Q: How does a small helical binder grip a site where greasy side chains lie among amides and arginines?

A: It has to cover the nonpolar surface without leaving polar groups stranded, away from water and with no partner. The target here is the transcriptional regulator GutM from Aeromonas. All structures and outcomes are predictions, with no binding measurements behind them.

Q: These are the sequences.

Target: MDSVNALIIVASGAWTLQMGFGFIQMQTFNKLIQKMAQCGDMKIGRSLGRFSSRVIVVFSHDHDGVIIDASIIKGRTVFARPNPFDAMIGQNVLNIHAVAMSGKFDKKTSEALRSAVS

Starting binder: SRLERYIEVLERADERYNSPQVRRFIRRFRRLDPSDEERAREVFFELGGVVDNFDMLVDIAIEVYQ

Each round changes the parent sequence, meaning the best binder so far. First come Phe54 to Asn and Ala61 to Arg. Phe54 lies against target Gln25, Met26, Phe29 and Ile56, and Ala61 against Phe29. Is this likely to harm binding?

A: Yes, severely. No reliable complex is predicted. Both changes bring polar groups to a greasy patch, a plausible cause, though their effects cannot be separated.

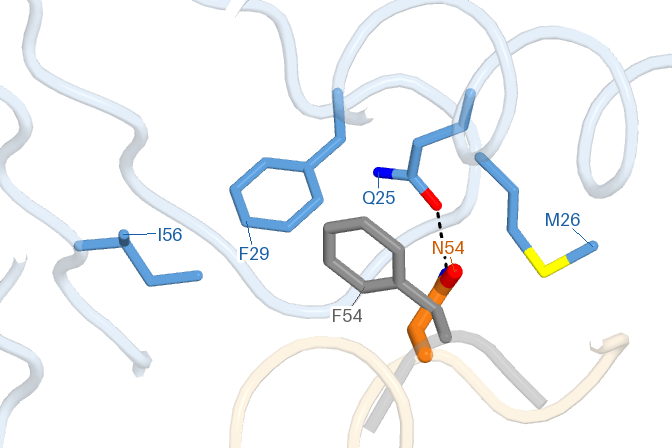
Phe54 to Asn beside target Gln25, Met26, Phe29 and Ile56, with the old side chain gray, the new one orange and target residues blue. Throughout, dashed lines are the polar contacts of just the one model drawn; a bond that most other predictions lack is treated as absent in the text.

Q: Next are Phe45 to Asp and Tyr65 to Ile. Phe45 touches target Gln34, while Tyr65 covers Ile33, Met42 and Ile44. Does this variant bind more tightly?

A: No, less tightly, by prediction. Asp45 finds no stable partner and Ile65 misses target Ile33. Either loss of coverage could be responsible.

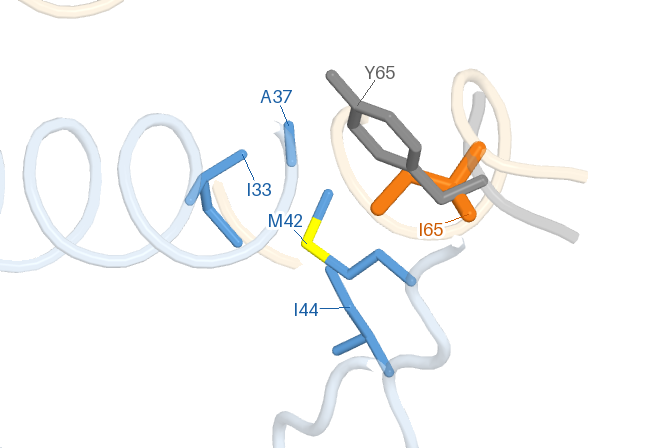
Tyr65 to Ile, with target Ile33, Ala37, Met42 and Ile44.

Q: Any binding penalty from Phe45 to Trp alone, at that third-helix contact with target Gln34?

A: None is predicted, and no bonus either. Trp45 adds target Ile33 and a backbone hydrogen bond to Asn30, but these bring no clear benefit, so Phe stays.

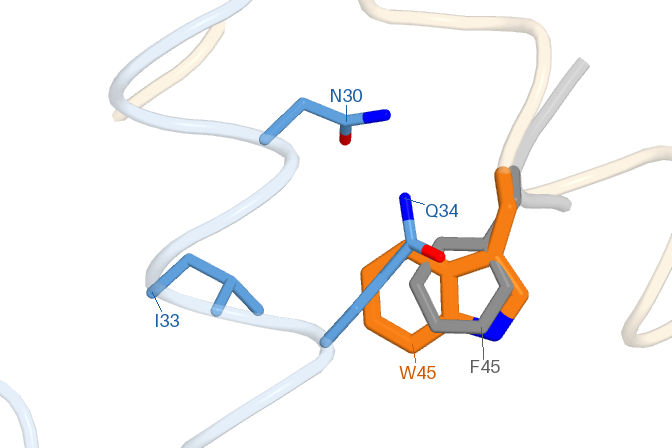
Phe45 to Trp, with target Asn30, Ile33 and Gln34.

Q: How does Phe54 to Leu, in the fourth helix against target Gln25, Met26, Phe29 and Ile56, alter recognition?

A: Predicted recognition worsens. Leu54 trades target Gln25 for Arg54. Binder Asp55 gains salt bridges, but Ile62 and Tyr65 each lose a contact. A broad ring probably fills this spot better than a branched chain.

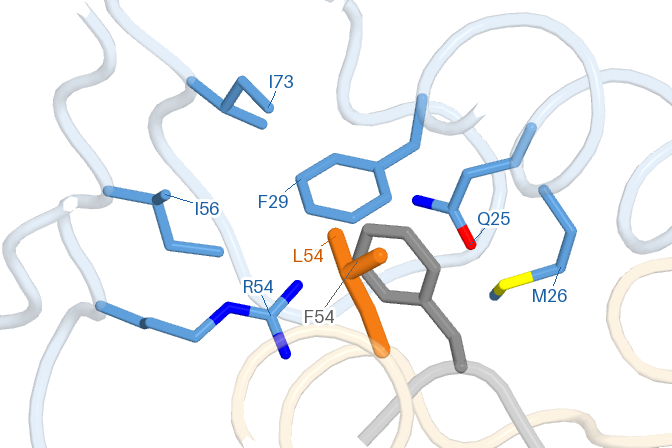
Phe54 to Leu, with target Gln25, Met26, Phe29, Arg54 and Ile56.

Q: Binder loop residues Val51 and Asn53 only graze target Met26. Are Val51 to Asp and Asn53 to Met together likely to be harmful?

A: Yes, very. The prediction no longer settles on a bound arrangement. Such light contacts don't explain that; the pair may disturb the loop leading into the fourth helix.

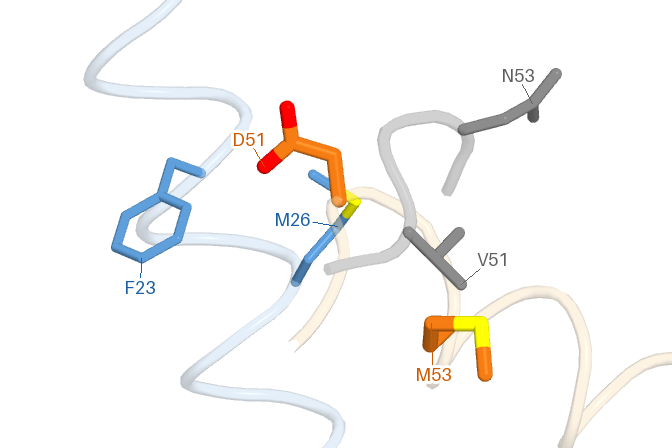
Val51 to Asp and Asn53 to Met, laid onto the parent's pose near target Phe23 and Met26.

Q: Asp52, in the same loop, also brushes target Met26. Does the Asp52 to Thr variant bind more tightly?

A: No, about as tightly in the model. Thr52 remains peripheral, and binder Asp55 gains a salt bridge to target Arg76. The charge at position 52 seems dispensable, but the parent stands.

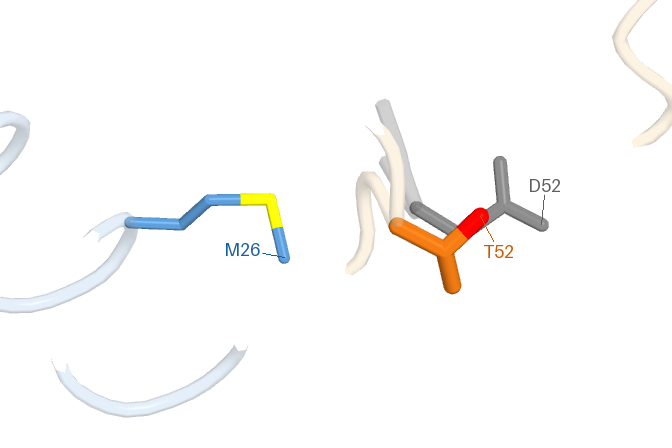
Asp52 to Thr, with target Met26.

Q: Any penalty from Ala61 to Trp, where the fourth helix meets target Phe29?

A: None; it's a predicted bonus, and Trp61 is carried forward. It spans target Phe29, Asn30 and Ile33 and hydrogen-bonds to Asn30, although binder Tyr65 loses Ile33. An indole, a large nonpolar ring with one hydrogen-bond donor, seems well matched to this mixed surface.

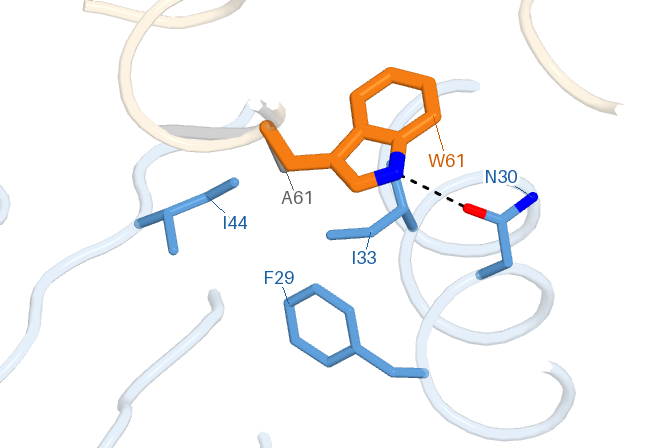
Ala61 to Trp, with target Phe29, Asn30 and Ile33.

Q: One turn earlier, Val58 sits against target Phe29, Arg46 and Ile56. What does Val58 to Ala do to recognition?

A: It is predicted to worsen. Ala58 reaches only Phe29, so removing two methyl groups probably leaves a gap.

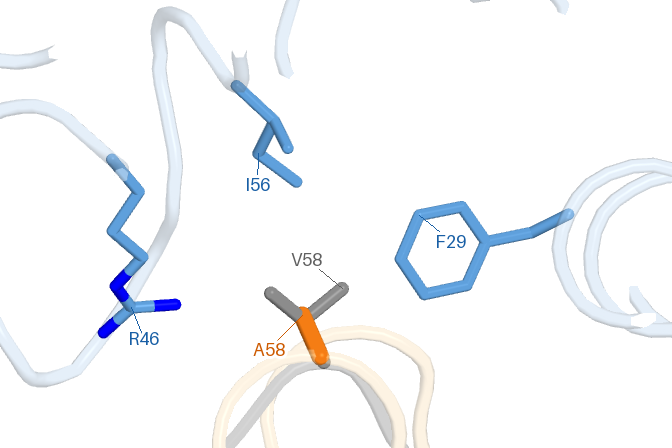
Val58 to Ala, with target Phe29, Arg46 and Ile56.

Q: In the current parent, Asp55 forms salt bridges with target Arg54 and Arg76 and a backbone hydrogen bond with Arg46. Is Asp55 to Trp likely to hurt?

A: Yes, it likely does. Trp55 rests on target Arg54 and Ile56, but the polar links vanish, and binder Phe54 and Val58 each lose an arginine contact. Bulk seems a poor substitute for negative charge here.

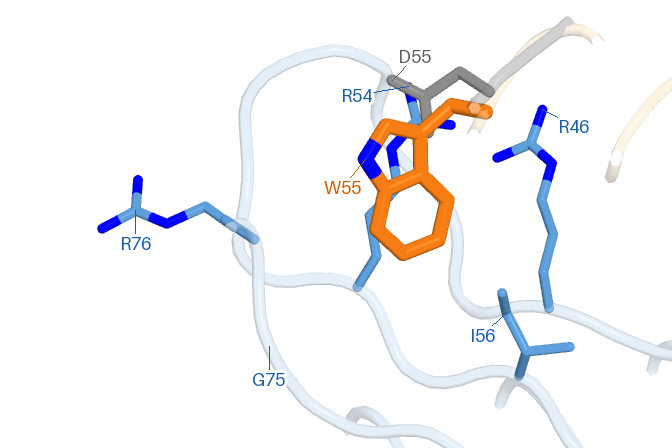
Asp55 to Trp, with target Arg46, Arg54, Ile56 and Arg76.

Q: Does Asp55 to Pro, facing those same arginines, give tighter binding?

A: No, predicted binding is weaker. Pro55 hardly reaches target Arg46 and Arg54, binder Val58 loses Arg46, and Trp61 loses its hydrogen bond. Both replacements remove the carboxylate, suggesting a shared cause.

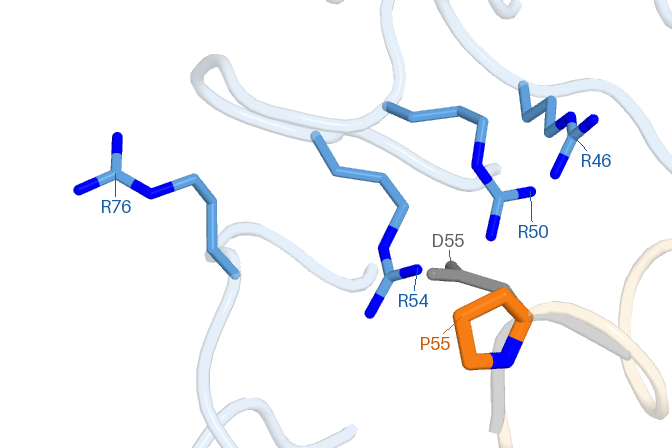
Asp55 to Pro, with target Arg46, Arg54 and Arg76.

Q: Phe45 now contacts target Asn30, Ile33 and Gln34, and Phe54 contacts Gln25, Met26, Phe29, Arg54 and Ile56. Any penalty from Phe45 to Leu with Phe54 to His?

A: Yes, a heavy predicted penalty, with no convincing complex. A smaller, polar ring may suit the patch around target Phe29 poorly, but Leu45 could share the blame.

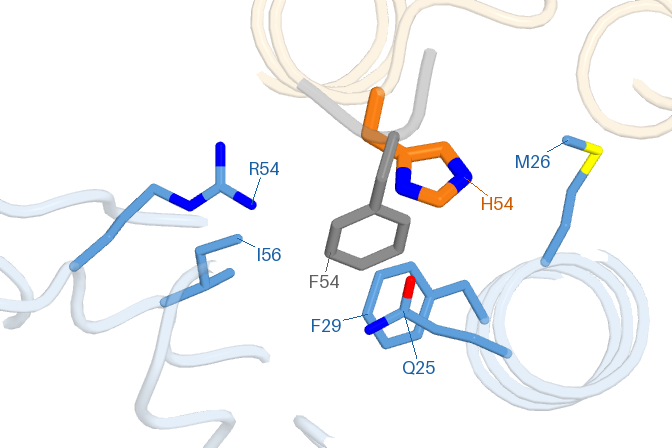
Phe54 to His, with target Gln25, Met26, Phe29, Arg54 and Ile56.

Q: Asn53 skims target Met26, and Tyr65, near the binder's end, now touches only Met42. How do Asn53 to Ser and Tyr65 to Phe affect recognition?

A: Predicted recognition improves, and both enter the parent sequence. Ser53 stays marginal, Phe65 covers target Ile33, Met42 and Ile44, and binder Arg16 is no longer near the like-charged target Arg46. Shedding the hydroxyl may let the ring settle onto nonpolar surface, though neither change is tested alone.

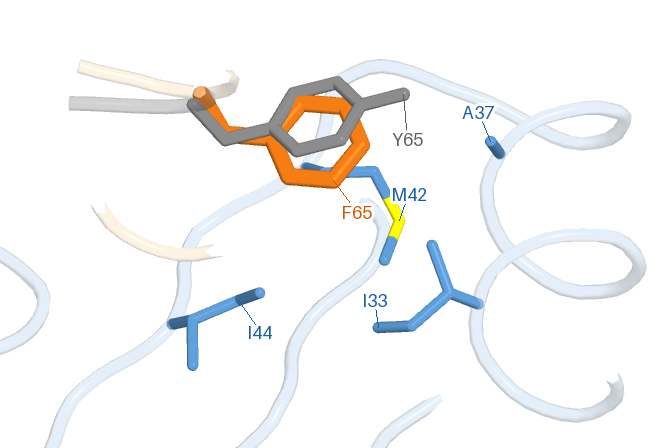
Tyr65 to Phe, with target Ile33, Ala37, Met42 and Ile44.

Q: Ile62, in the fourth helix, lies on target strand residues Ile44 and Arg46. Is Ile62 to Val likely to be harmful?

A: Yes, the predicted harm is large. Val62 keeps both partners, so its own contacts don't explain the drop. Binder Val58 loses target Arg46 and binder Arg16 approaches that arginine again, hinting at looser packing and charge repulsion.

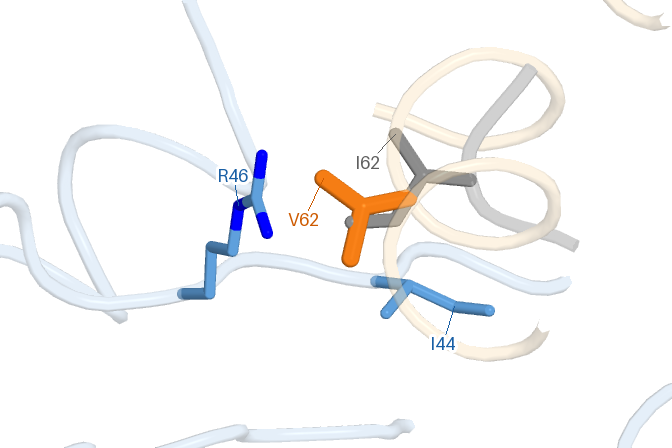
Ile62 to Val, with target Ile44 and Arg46.

Q: Gly48, in the third helix, makes a backbone hydrogen bond to target Gln27. Does the Gly48 to Asp variant hold on more tightly?

A: Yes, more tightly in the model, and Asp48 is kept. It lies against target Met26, Gln27 and Asn30, with a hydrogen bond to Asn30 replacing the old one. A short polar side chain probably fills empty space while pairing with the amide.

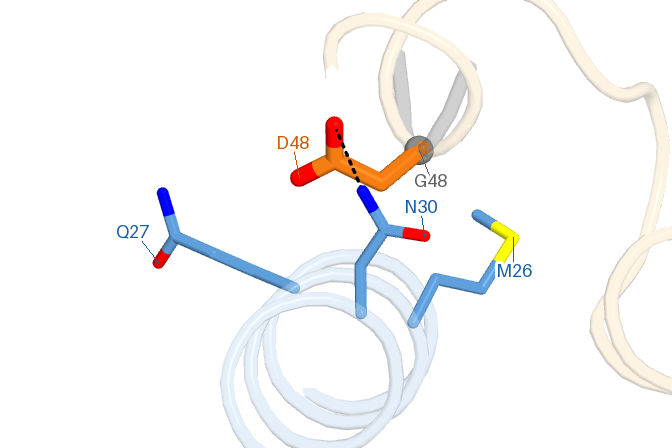
Gly48 to Asp, with target Met26, Gln27 and Asn30.

Q: Ser53 brushes target Met26, while Phe65 covers Ile33, Met42 and Ile44. Any penalty from Ser53 to Gly with Phe65 to Trp?

A: Yes, a predicted penalty. Trp65 touches target Ala37 and Met42 but leaves both isoleucines. Gly53 stays peripheral, and binder Asp55 regains Arg76. The larger ring may fit badly, or glycine may loosen the loop.

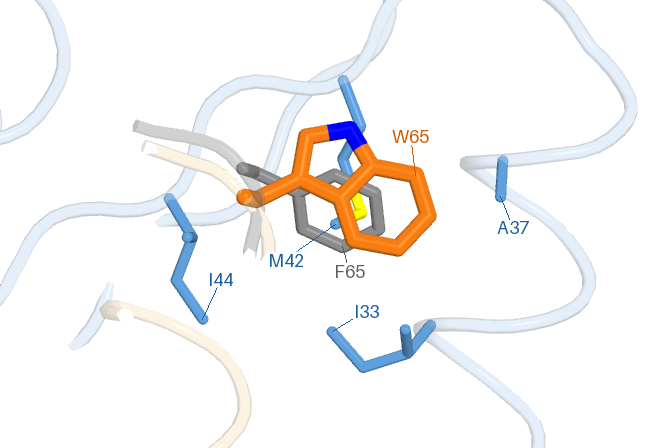
Phe65 to Trp, with target Ile33, Ala37, Met42 and Ile44.

Q: How does Val51 to Ala, at the loop's faint contact with target Met26, alter recognition?

A: Predicted recognition is essentially unchanged, so Val51 stays. Ala51 is similarly marginal, and binder Trp61 picks up packing against target Asn30. Valine's bulk appears unnecessary here.

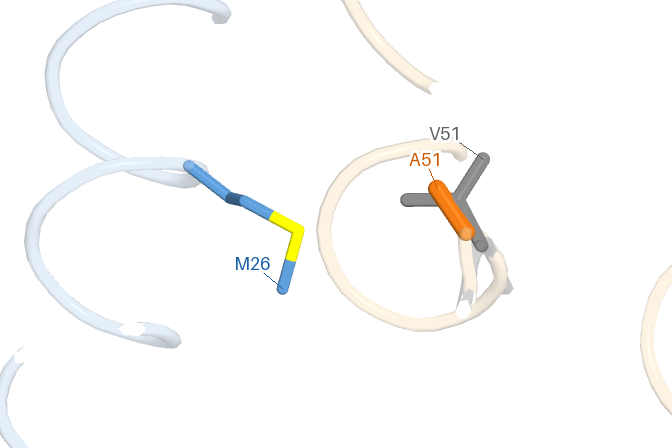
Val51 to Ala, with target Met26.

Q: Which design comes out best overall?

A: The one carrying Gly48 to Asp, Asn53 to Ser, Ala61 to Trp and Tyr65 to Phe. It is predicted to bind far better than the start, with a confidently modelled interface.

Final binder: SRLERYIEVLERADERYNSPQVRRFIRRFRRLDPSDEERAREVFFELDGVVDSFDMLVDIWIEVFQ

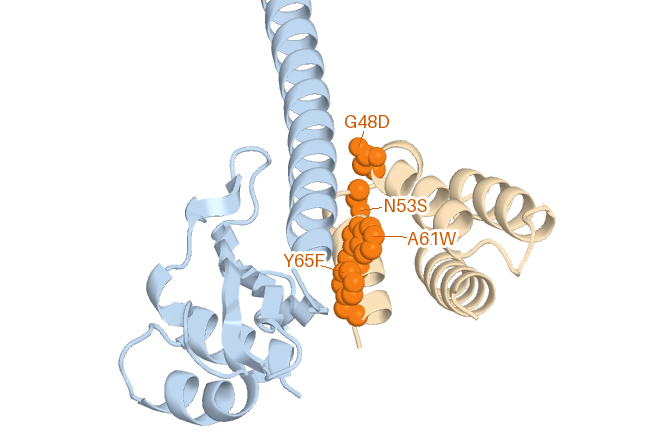
The whole final complex, with the target pale blue, the binder pale orange and changed side chains as orange spheres.

Q: So what does this target want from a binder?

A: The predictions favor a well-filled nonpolar face on the binder's fourth helix. Phe54, Leu57, Val58 and Trp61 surround target Phe29, while Ile62 and Phe65 extend the cover across target Ile44 and Met42. From the third helix, an aromatic residue at 45 meets target Ile33 and Gln34.

Around that face, they favor matched polar partners: binder Asp48 and Trp61 for target Asn30, Asp55 for target Arg54, and Asp59, never varied, for target Arg46.

They disfavor shrinking binder positions 54, 58 or 62 and removing the acid at 55. More tentatively, avoid polar residues at 54, Ile or Trp at 65, and positive charge near target Arg46. The binder's loop tolerates modest single changes at 51 and 52, but avoid pairing Asp51 with Met53.